User: The target is the RNA-binding protein Hfq: MSKGQSLQDPFLNTLRKEKIPVSIYLVNGIKLQGQIDSFDQFVVLLKNSVSQMVYKHAISTIVPAKTVKLPQADDAAG

The starting binder is a nanobody: QVQLQESGGGLVQAGDSLRLSCTTSGSTSSIIVTGWFRQAPGEEREFGASISRGGITVYADSVKGRFTISRDNAKNTVYLQMNSLKAEDTAVYYCAAVTIDVVSGAKDFSYWGQGTQVTVSS

Folding the sequences together gives this model.
Amino acid sequence: MSKGQSLQDPFLNTLRKEKIPVSIYLVNGIKLQGQIDSFDQFVVLLKNSVSQMVYKHAISTIVPAKTVKLPQADDAAG
Amino acid sequence: QVQLQESGGGLVQAGDSLRLSCTTSGSTSSIIVTGWFRQAPGEEREFGASISRGGITVYADSVKGRFTISRDNAKNTVYLQMNSLKAEDTAVYYCAAVTIDVVSGAKDFSYWGQGTQVTVSS
Repeated sequence: MSKGQSLQDPFLNTLRKEKIPVSIYLVNGIKLQGQIDSFDQFVVLLKNSVSQMVYKHAISTIVPAKTVKLPQADDAAG
Repeated sequence: QVQLQESGGGLVQAGDSLRLSCTTSGSTSSIIVTGWFRQAPGEEREFGASISRGGITVYADSVKGRFTISRDNAKNTVYLQMNSLKAEDTAVYYCAAVTIDVVSGAKDFSYWGQGTQVTVSS
């Protein structure tokens, strides 16, 4: 029985499945760009020319390159 | 408080395999990522591989295909399986952890082990 609550995040899952390019803004003002490859409860794996783990706690905003239609309310924005 | 202890280092021949272990203790439920870094004499510390609590892995290009990171949650241990070792893999290998209270966003590791020497002779 799976307890993967991060796999139930419809916003991140849509971005991952549809390979929508994103900008991730960190709380310290750094901007990262790429596609979401995978995620769990605490991290997002962001892929461009390299792969890097981005810690969800330190994300301010995720901005998709195009409009994402969700069945639920949007994630918090800065 | 998180403590990390590396083991499994030693002297091997080029082409050999070696498995490093990183045993964690203390507030282990706070760890969100565990990774392996290495540092050769006179070099900067280099990222090798990392694994998240959910099993997501990342490898540096220099070790991809040769090294495999894995975890055994029952033993609070993260492993680095190193195959096809080369002389340039000679370094002190450090285990490191990121905890849930990290604020820097990416690639910053808060807790470090003391290191284990791996020496690969020709």

Model: All structures and binding effects here are predicted from modelled interfaces, not measured.

User: Does the binder mutant Arg53Asn/Val98Asp improve binding to Hfq?

Model: No, a large regression is predicted. In the parent, CDR2's Arg53 lies against Hfq Phe42 and CDR3's Val98 against Hfq Tyr55, whereas the mutant cannot be placed reliably. Short polar side chains may cover these rings poorly, though neither substitution can be blamed alone.

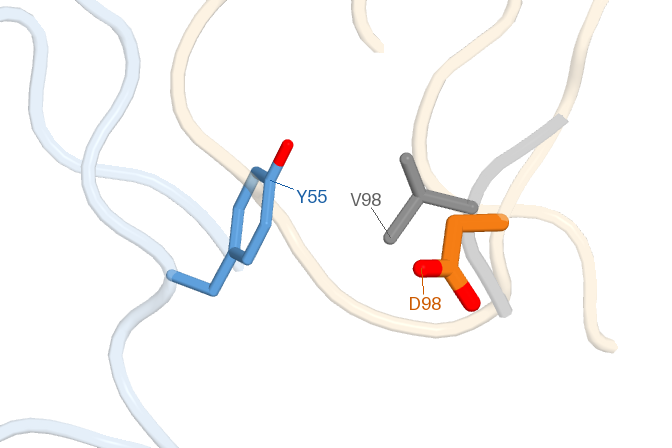
Val98Asp laid onto the parent's pose near Hfq Tyr55, with the old side chain gray, the new one orange and the target blue. Only one of the repeated predictions is pictured each time, with dashes for its possible hydrogen bonds; some don't hold up in repeat predictions, and the text doesn't count them.

User: Which direction does binding move with Val98Tyr?

Model: Sharply downward, in the prediction. Valine's contact with Hfq Tyr55 gives way to an uncertain binding mode, perhaps because there is no room for a second ring. The starting design remains the parent.

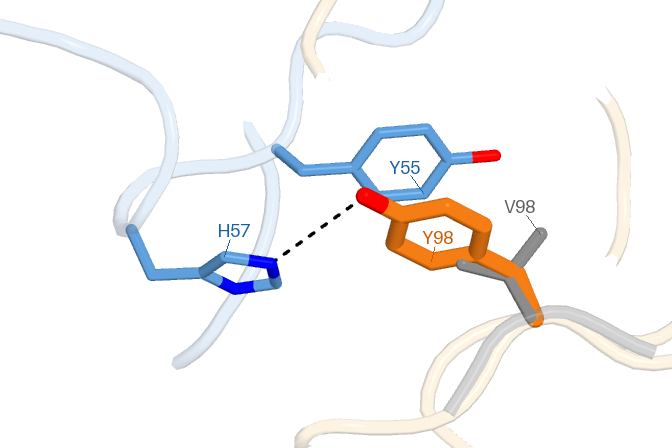
Val98Tyr beside Hfq Tyr55 and His57.

User: True or false: Ser52Leu/Thr57Ser makes a weaker binder.

Model: True, it is predicted to be much weaker, with no dependable pose. In the parent's CDR2, Ser52 hydrogen-bonds to Hfq Asp40 and meets Hfq Val43 and Met53, while Thr57 only grazes Hfq Leu45 and Met53. Leucine lacks serine's bonding hydroxyl, a plausible cause that this pair doesn't isolate.

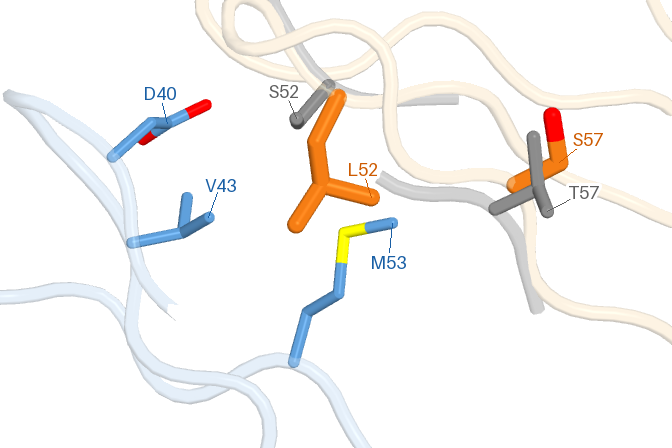
Ser52Leu/Thr57Ser laid onto the parent's pose, with Hfq Asp40, Val43 and Met53.

User: Is Ile32Trp/Lys107Gln likely to make the binder stickier?

Model: No, it is expected to be far less sticky. CDR1's Ile32 rests against Hfq Phe42 and Tyr55, and CDR3's Lys107 bonds to that tyrosine through its backbone. The mutant's placement is unclear. Glutamine could offer the same backbone bond, so crowding by tryptophan is the likelier suspect.

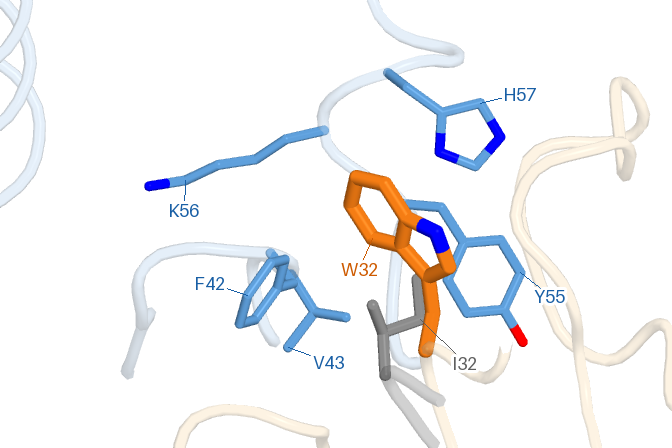
Ile32Trp among Hfq Phe42, Val43, Tyr55, Lys56 and His57.

User: Weaker or stronger: the binder with Val58Leu/Ala106Val?

Model: Stronger, as modelled, and it becomes the parent. In CDR2, Leu58 keeps valine's contacts with Hfq Ser51 and Met53 and also reaches Gln52. In CDR3, Ala106 only skimmed the target, while Val106 sits against Hfq Tyr55 and His57. Binder Asp108 gains a hydrogen bond to Hfq Tyr55, although binder Val102 leaves that ring and binder Ser52 and Ile56 leave Hfq Met53. Added nonpolar surface may help at either site.

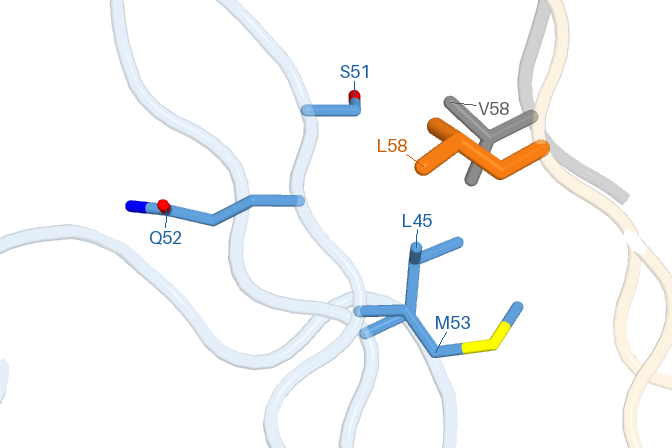
Val58Leu beside Hfq Leu45, Ser51, Gln52 and Met53.

User: Is Val106Tyr an improvement on that parent?

Model: Yes, a predicted improvement, and it is carried forward. The side chain trades Hfq Tyr55 and His57 for Leu26, Ile30, Leu32 and Gln52, a mostly hydrophobic patch that probably suits a broad ring. The backbones of binder Ile100 and Val102 now bond to Hfq His57, and binder Gly105 pairs with the backbone of Hfq Tyr55. Binder Asp108 loses its earlier bond and packing with that tyrosine.

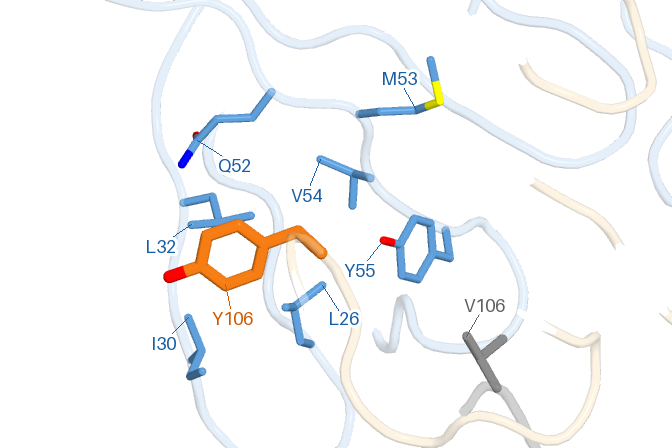
Val106Tyr with the old binder laid onto the new pose, near Hfq Leu26, Ile30, Leu32, Gln52 and Tyr55.

User: Which way does binding move with Val33Trp?

Model: Steeply downward, by prediction. CDR1's Val33 fits against Hfq Met53 and Tyr55, and with tryptophan no convincing complex emerges. The indole is probably too large for that space.

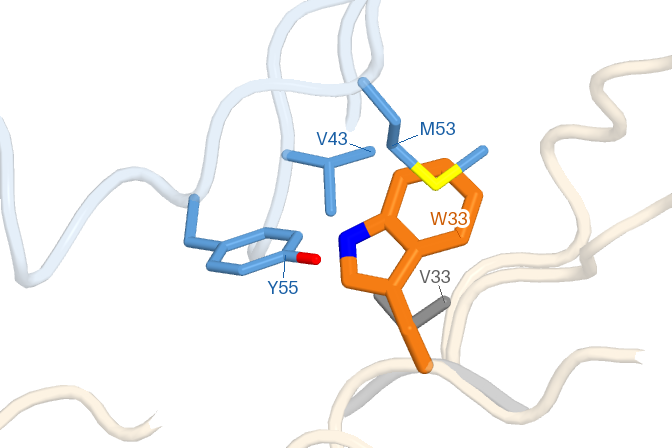
Val33Trp laid onto the parent's pose, with Hfq Val43, Met53 and Tyr55.

User: True or false: Val98Thr/Tyr106Ser weakens binding.

Model: True, computed binding is far weaker. Binder Thr98 still touches Hfq Tyr55, but binder Ser106 replaces the ring's packing against Hfq Leu26, Ile30, Leu32 and Gln52 with just a hydrogen bond to Gln52. Uncovering the hydrophobic patch seems the main cost, though threonine may contribute.

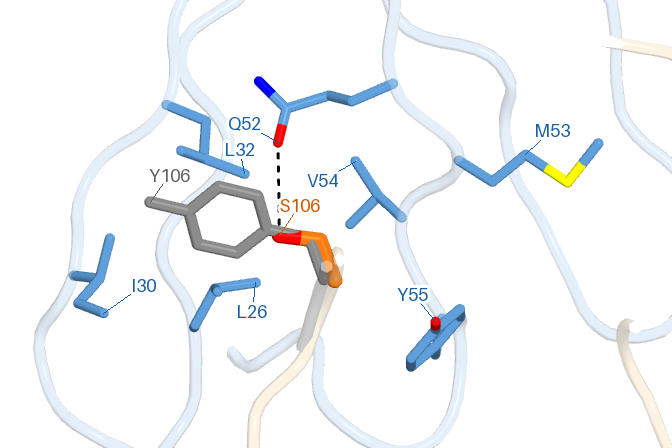
Tyr106Ser near Hfq Leu26, Ile30, Leu32 and Gln52.

User: Is Leu58Val likely to make it stickier?

Model: No, it is predicted to be less sticky. Valine retains Hfq Leu45, Ser51 and Met53 but falls short of Gln52. Binder Ser52 and Ile56 regain Hfq Met53, while Ile56 loses Hfq Val43. This lone reversion suggests that leucine's extra reach matters, and Leu58 stays.

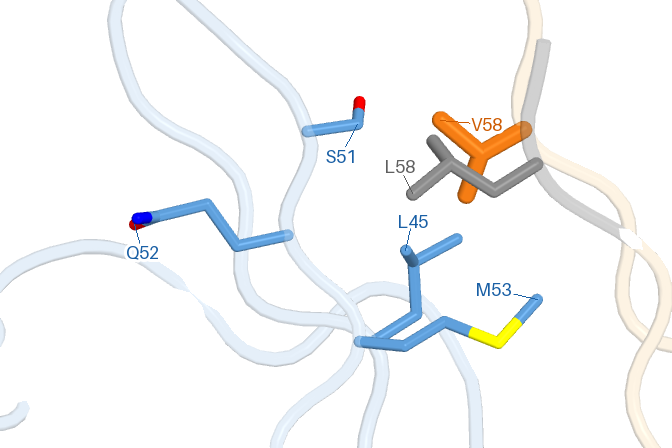
Leu58Val beside Hfq Leu45, Ser51, Gln52 and Met53.

User: Weaker or stronger with Ile100Asn?

Model: Stronger in the prediction, making this the new parent. CDR3's Ile100 leans on Hfq His57 and bonds to it through the backbone, whereas asparagine only brushes it. The contacts don't explain the gain.

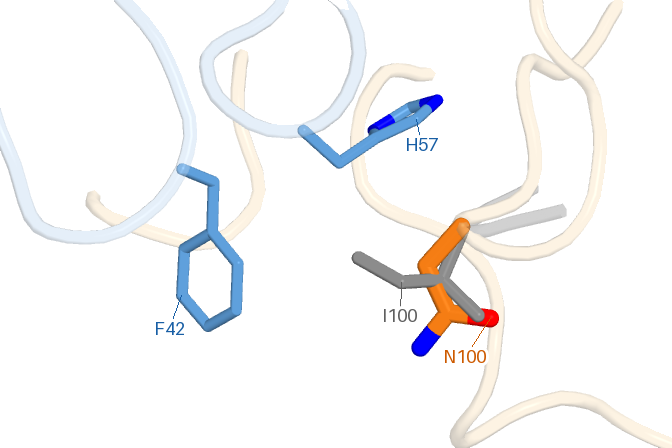
Ile100Asn near Hfq Phe42 and His57.

User: Does Leu58Gln/Lys107Tyr improve binding?

Model: No, it is a large computed regression. Binder Gln58 bonds to the backbone of Hfq Ser51 but gives up leucine's packing against Hfq Leu45, Ser51, Gln52 and Met53. Binder Tyr107 preserves the backbone bond to Hfq Tyr55, while binder Asp108 loses its own. Binder Tyr106 also leaves Hfq Gln52, and binder Asn100 gains a backbone bond to Hfq His57. The new bonds apparently cannot repay the lost packing, though either substitution could be responsible.

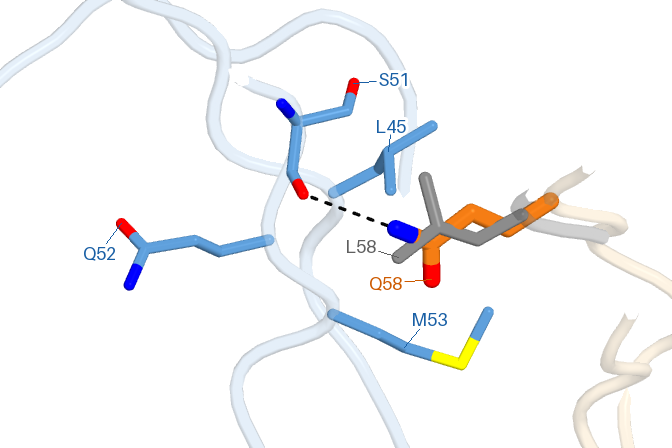
Leu58Gln beside Hfq Leu45, Ser51, Gln52 and Met53.

User: Where does binding go with Ile56Arg/Ser104Val?

Model: Far downward, as modelled, with no settled pose. CDR2's Ile56 nestles among Hfq Ser38, Phe39, Asp40, Val43 and Leu45, while CDR3's Ser104 has no lasting contact. That points tentatively to arginine, whose length and charge may not suit this partly hydrophobic site.

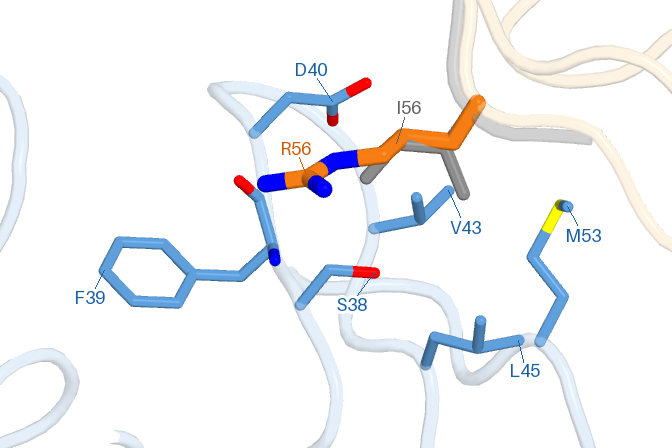
Ile56Arg laid onto the parent's pose, with Hfq Ser38, Phe39, Asp40, Val43 and Leu45.

User: True or false: Gly54His/Asn100Tyr gives a weaker binder.

Model: True, much weaker by prediction, and its position on Hfq is unresolved. CDR2's Gly54 bonds through its backbone to Hfq Asp40, and binder Asn100 lightly touches Hfq His57. Histidine may distort a turn that needs glycine, or tyrosine may crowd CDR3.

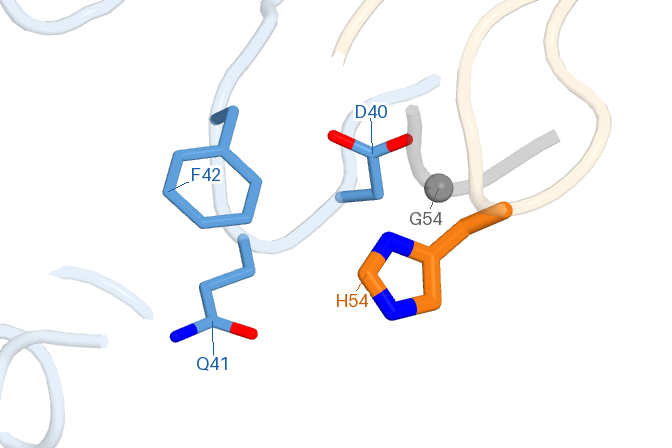
Gly54His near Hfq Asp40, Gln41 and Phe42.

User: Is Leu58Tyr likely to be stickier?

Model: No, it is expected to be much less sticky. Tyrosine keeps Hfq Leu45 and Ser51 but loses Gln52 and Met53. A flat, rigid ring seems to follow this surface less well than branched leucine does.

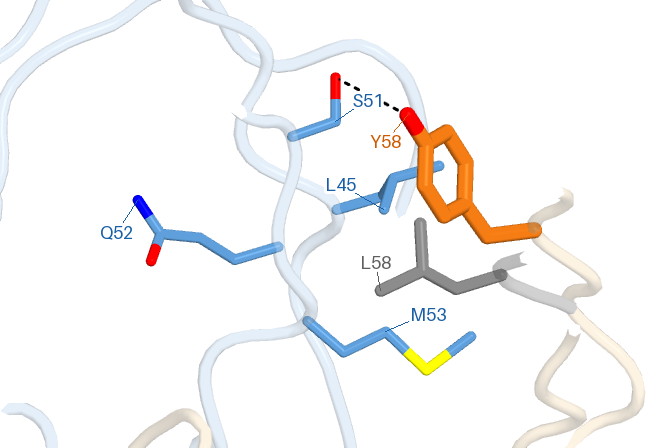
Leu58Tyr beside Hfq Leu45, Ser51, Gln52 and Met53.

User: Weaker or stronger: the binder with Gly105Tyr?

Model: Weaker, as computed. This CDR3 position keeps its backbone pairing with Hfq Tyr55, and the ring adds contacts with Hfq Leu26, Val27, Asn28 and Ala58. Binder Ser104 meets Hfq Tyr55 and takes over from binder Val102 in bonding to Hfq His57. Binder Ser52 gains Hfq Met53, while binder Ile56 loses Hfq Val43. These contacts don't account for the drop; the loop may need glycine's flexibility.

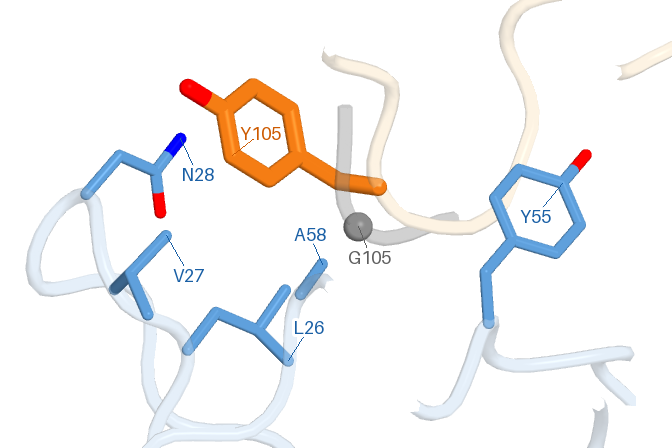
Gly105Tyr among Hfq Leu26, Val27, Asn28, Tyr55 and Ala58.

User: Does Gly54Ser/Leu58Val represent an improvement?

Model: No, a large regression is predicted. With no reliable pose, neither binder Gly54's bond to Hfq Asp40 nor binder Leu58's packing around Hfq Gln52 has a clear replacement. Valine alone was a smaller setback in an earlier parent, so losing glycine probably adds to the harm.

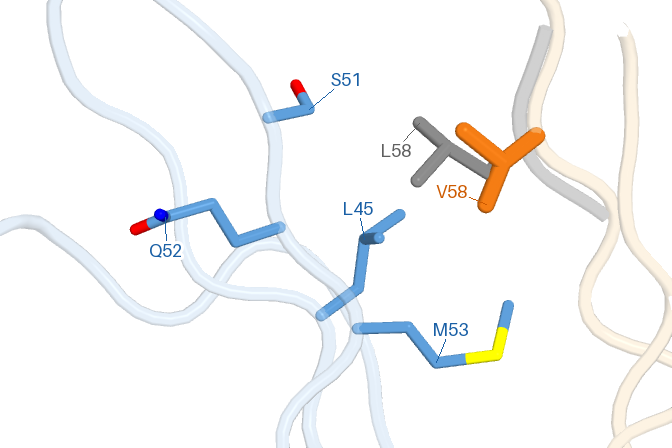
Leu58Val laid onto the parent's pose, with Hfq Leu45, Ser51, Gln52 and Met53.

User: Which direction does binding take with Ile56Tyr/Lys107Tyr?

Model: Strongly downward, in the prediction. The parent's Ile56 fills the site around Hfq Phe39, Val43 and Leu45, and its Lys107 backbone bonds to Hfq Tyr55, but the mutant has no trustworthy placement. A ring at binder position 56 may be too bulky, although Tyr107 also appeared in another poor mutant and cannot be cleared.

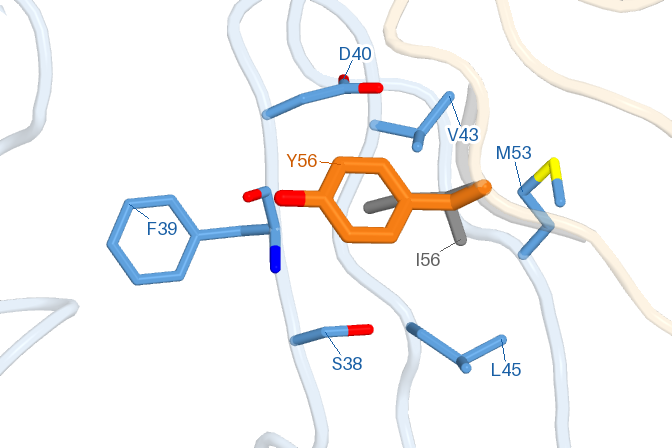
Ile56Tyr laid onto the parent's pose, with Hfq Ser38, Phe39, Asp40, Val43 and Leu45.

User: Which design is best overall?

Model: The one carrying Val58Leu/Ile100Asn/Ala106Tyr, which has a confidently modelled interface and is predicted to bind far better than the start: QVQLQESGGGLVQAGDSLRLSCTTSGSTSSIIVTGWFRQAPGEEREFGASISRGGITLYADSVKGRFTISRDNAKNTVYLQMNSLKAEDTAVYYCAAVTNDVVSGYKDFSYWGQGTQVTVSS

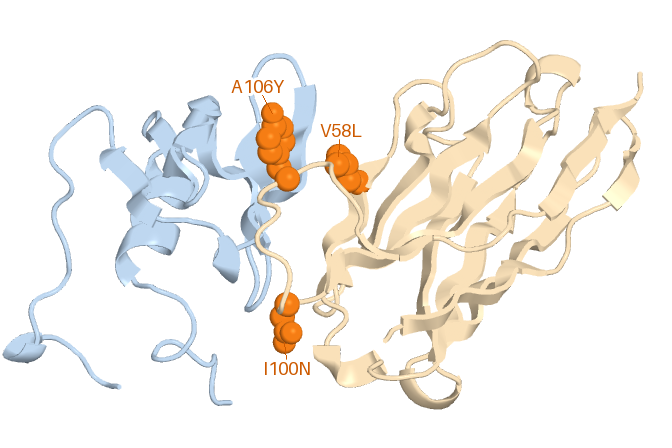
The final complex, with Hfq pale blue, the binder pale orange and the Val58Leu/Ile100Asn/Ala106Tyr side chains as orange spheres.

User: What does Hfq want from a binder?

Model: The predictions favor closely fitted hydrophobic cover for its strands: binder Tyr106 over Hfq Leu26, Ile30 and Leu32, binder Leu58 across Hfq Leu45 and Ser51 to Met53, and binder Ile56 beside Hfq Phe39 and Val43. Around Hfq Tyr55, they favor keeping the binder's compact aliphatic Ile32, Val33 and Val98.

The favored design also bonds to Hfq Asp40 through the binder's small Ser52 and Gly54, and to Hfq Tyr55 and His57 through the CDR3 backbone. Asparagine is preferred to isoleucine at binder position 100, for unclear reasons.

The predictions argue against large rings at binder positions 33, 58, 98 and 105, and against shortening Leu58. Paired substitutions suggest, less firmly, avoiding added bulk at 32, 52, 54 and 56, and strongly polar replacements at 56, 58, 98 and 106. Extra contacts alone don't ensure better predicted binding.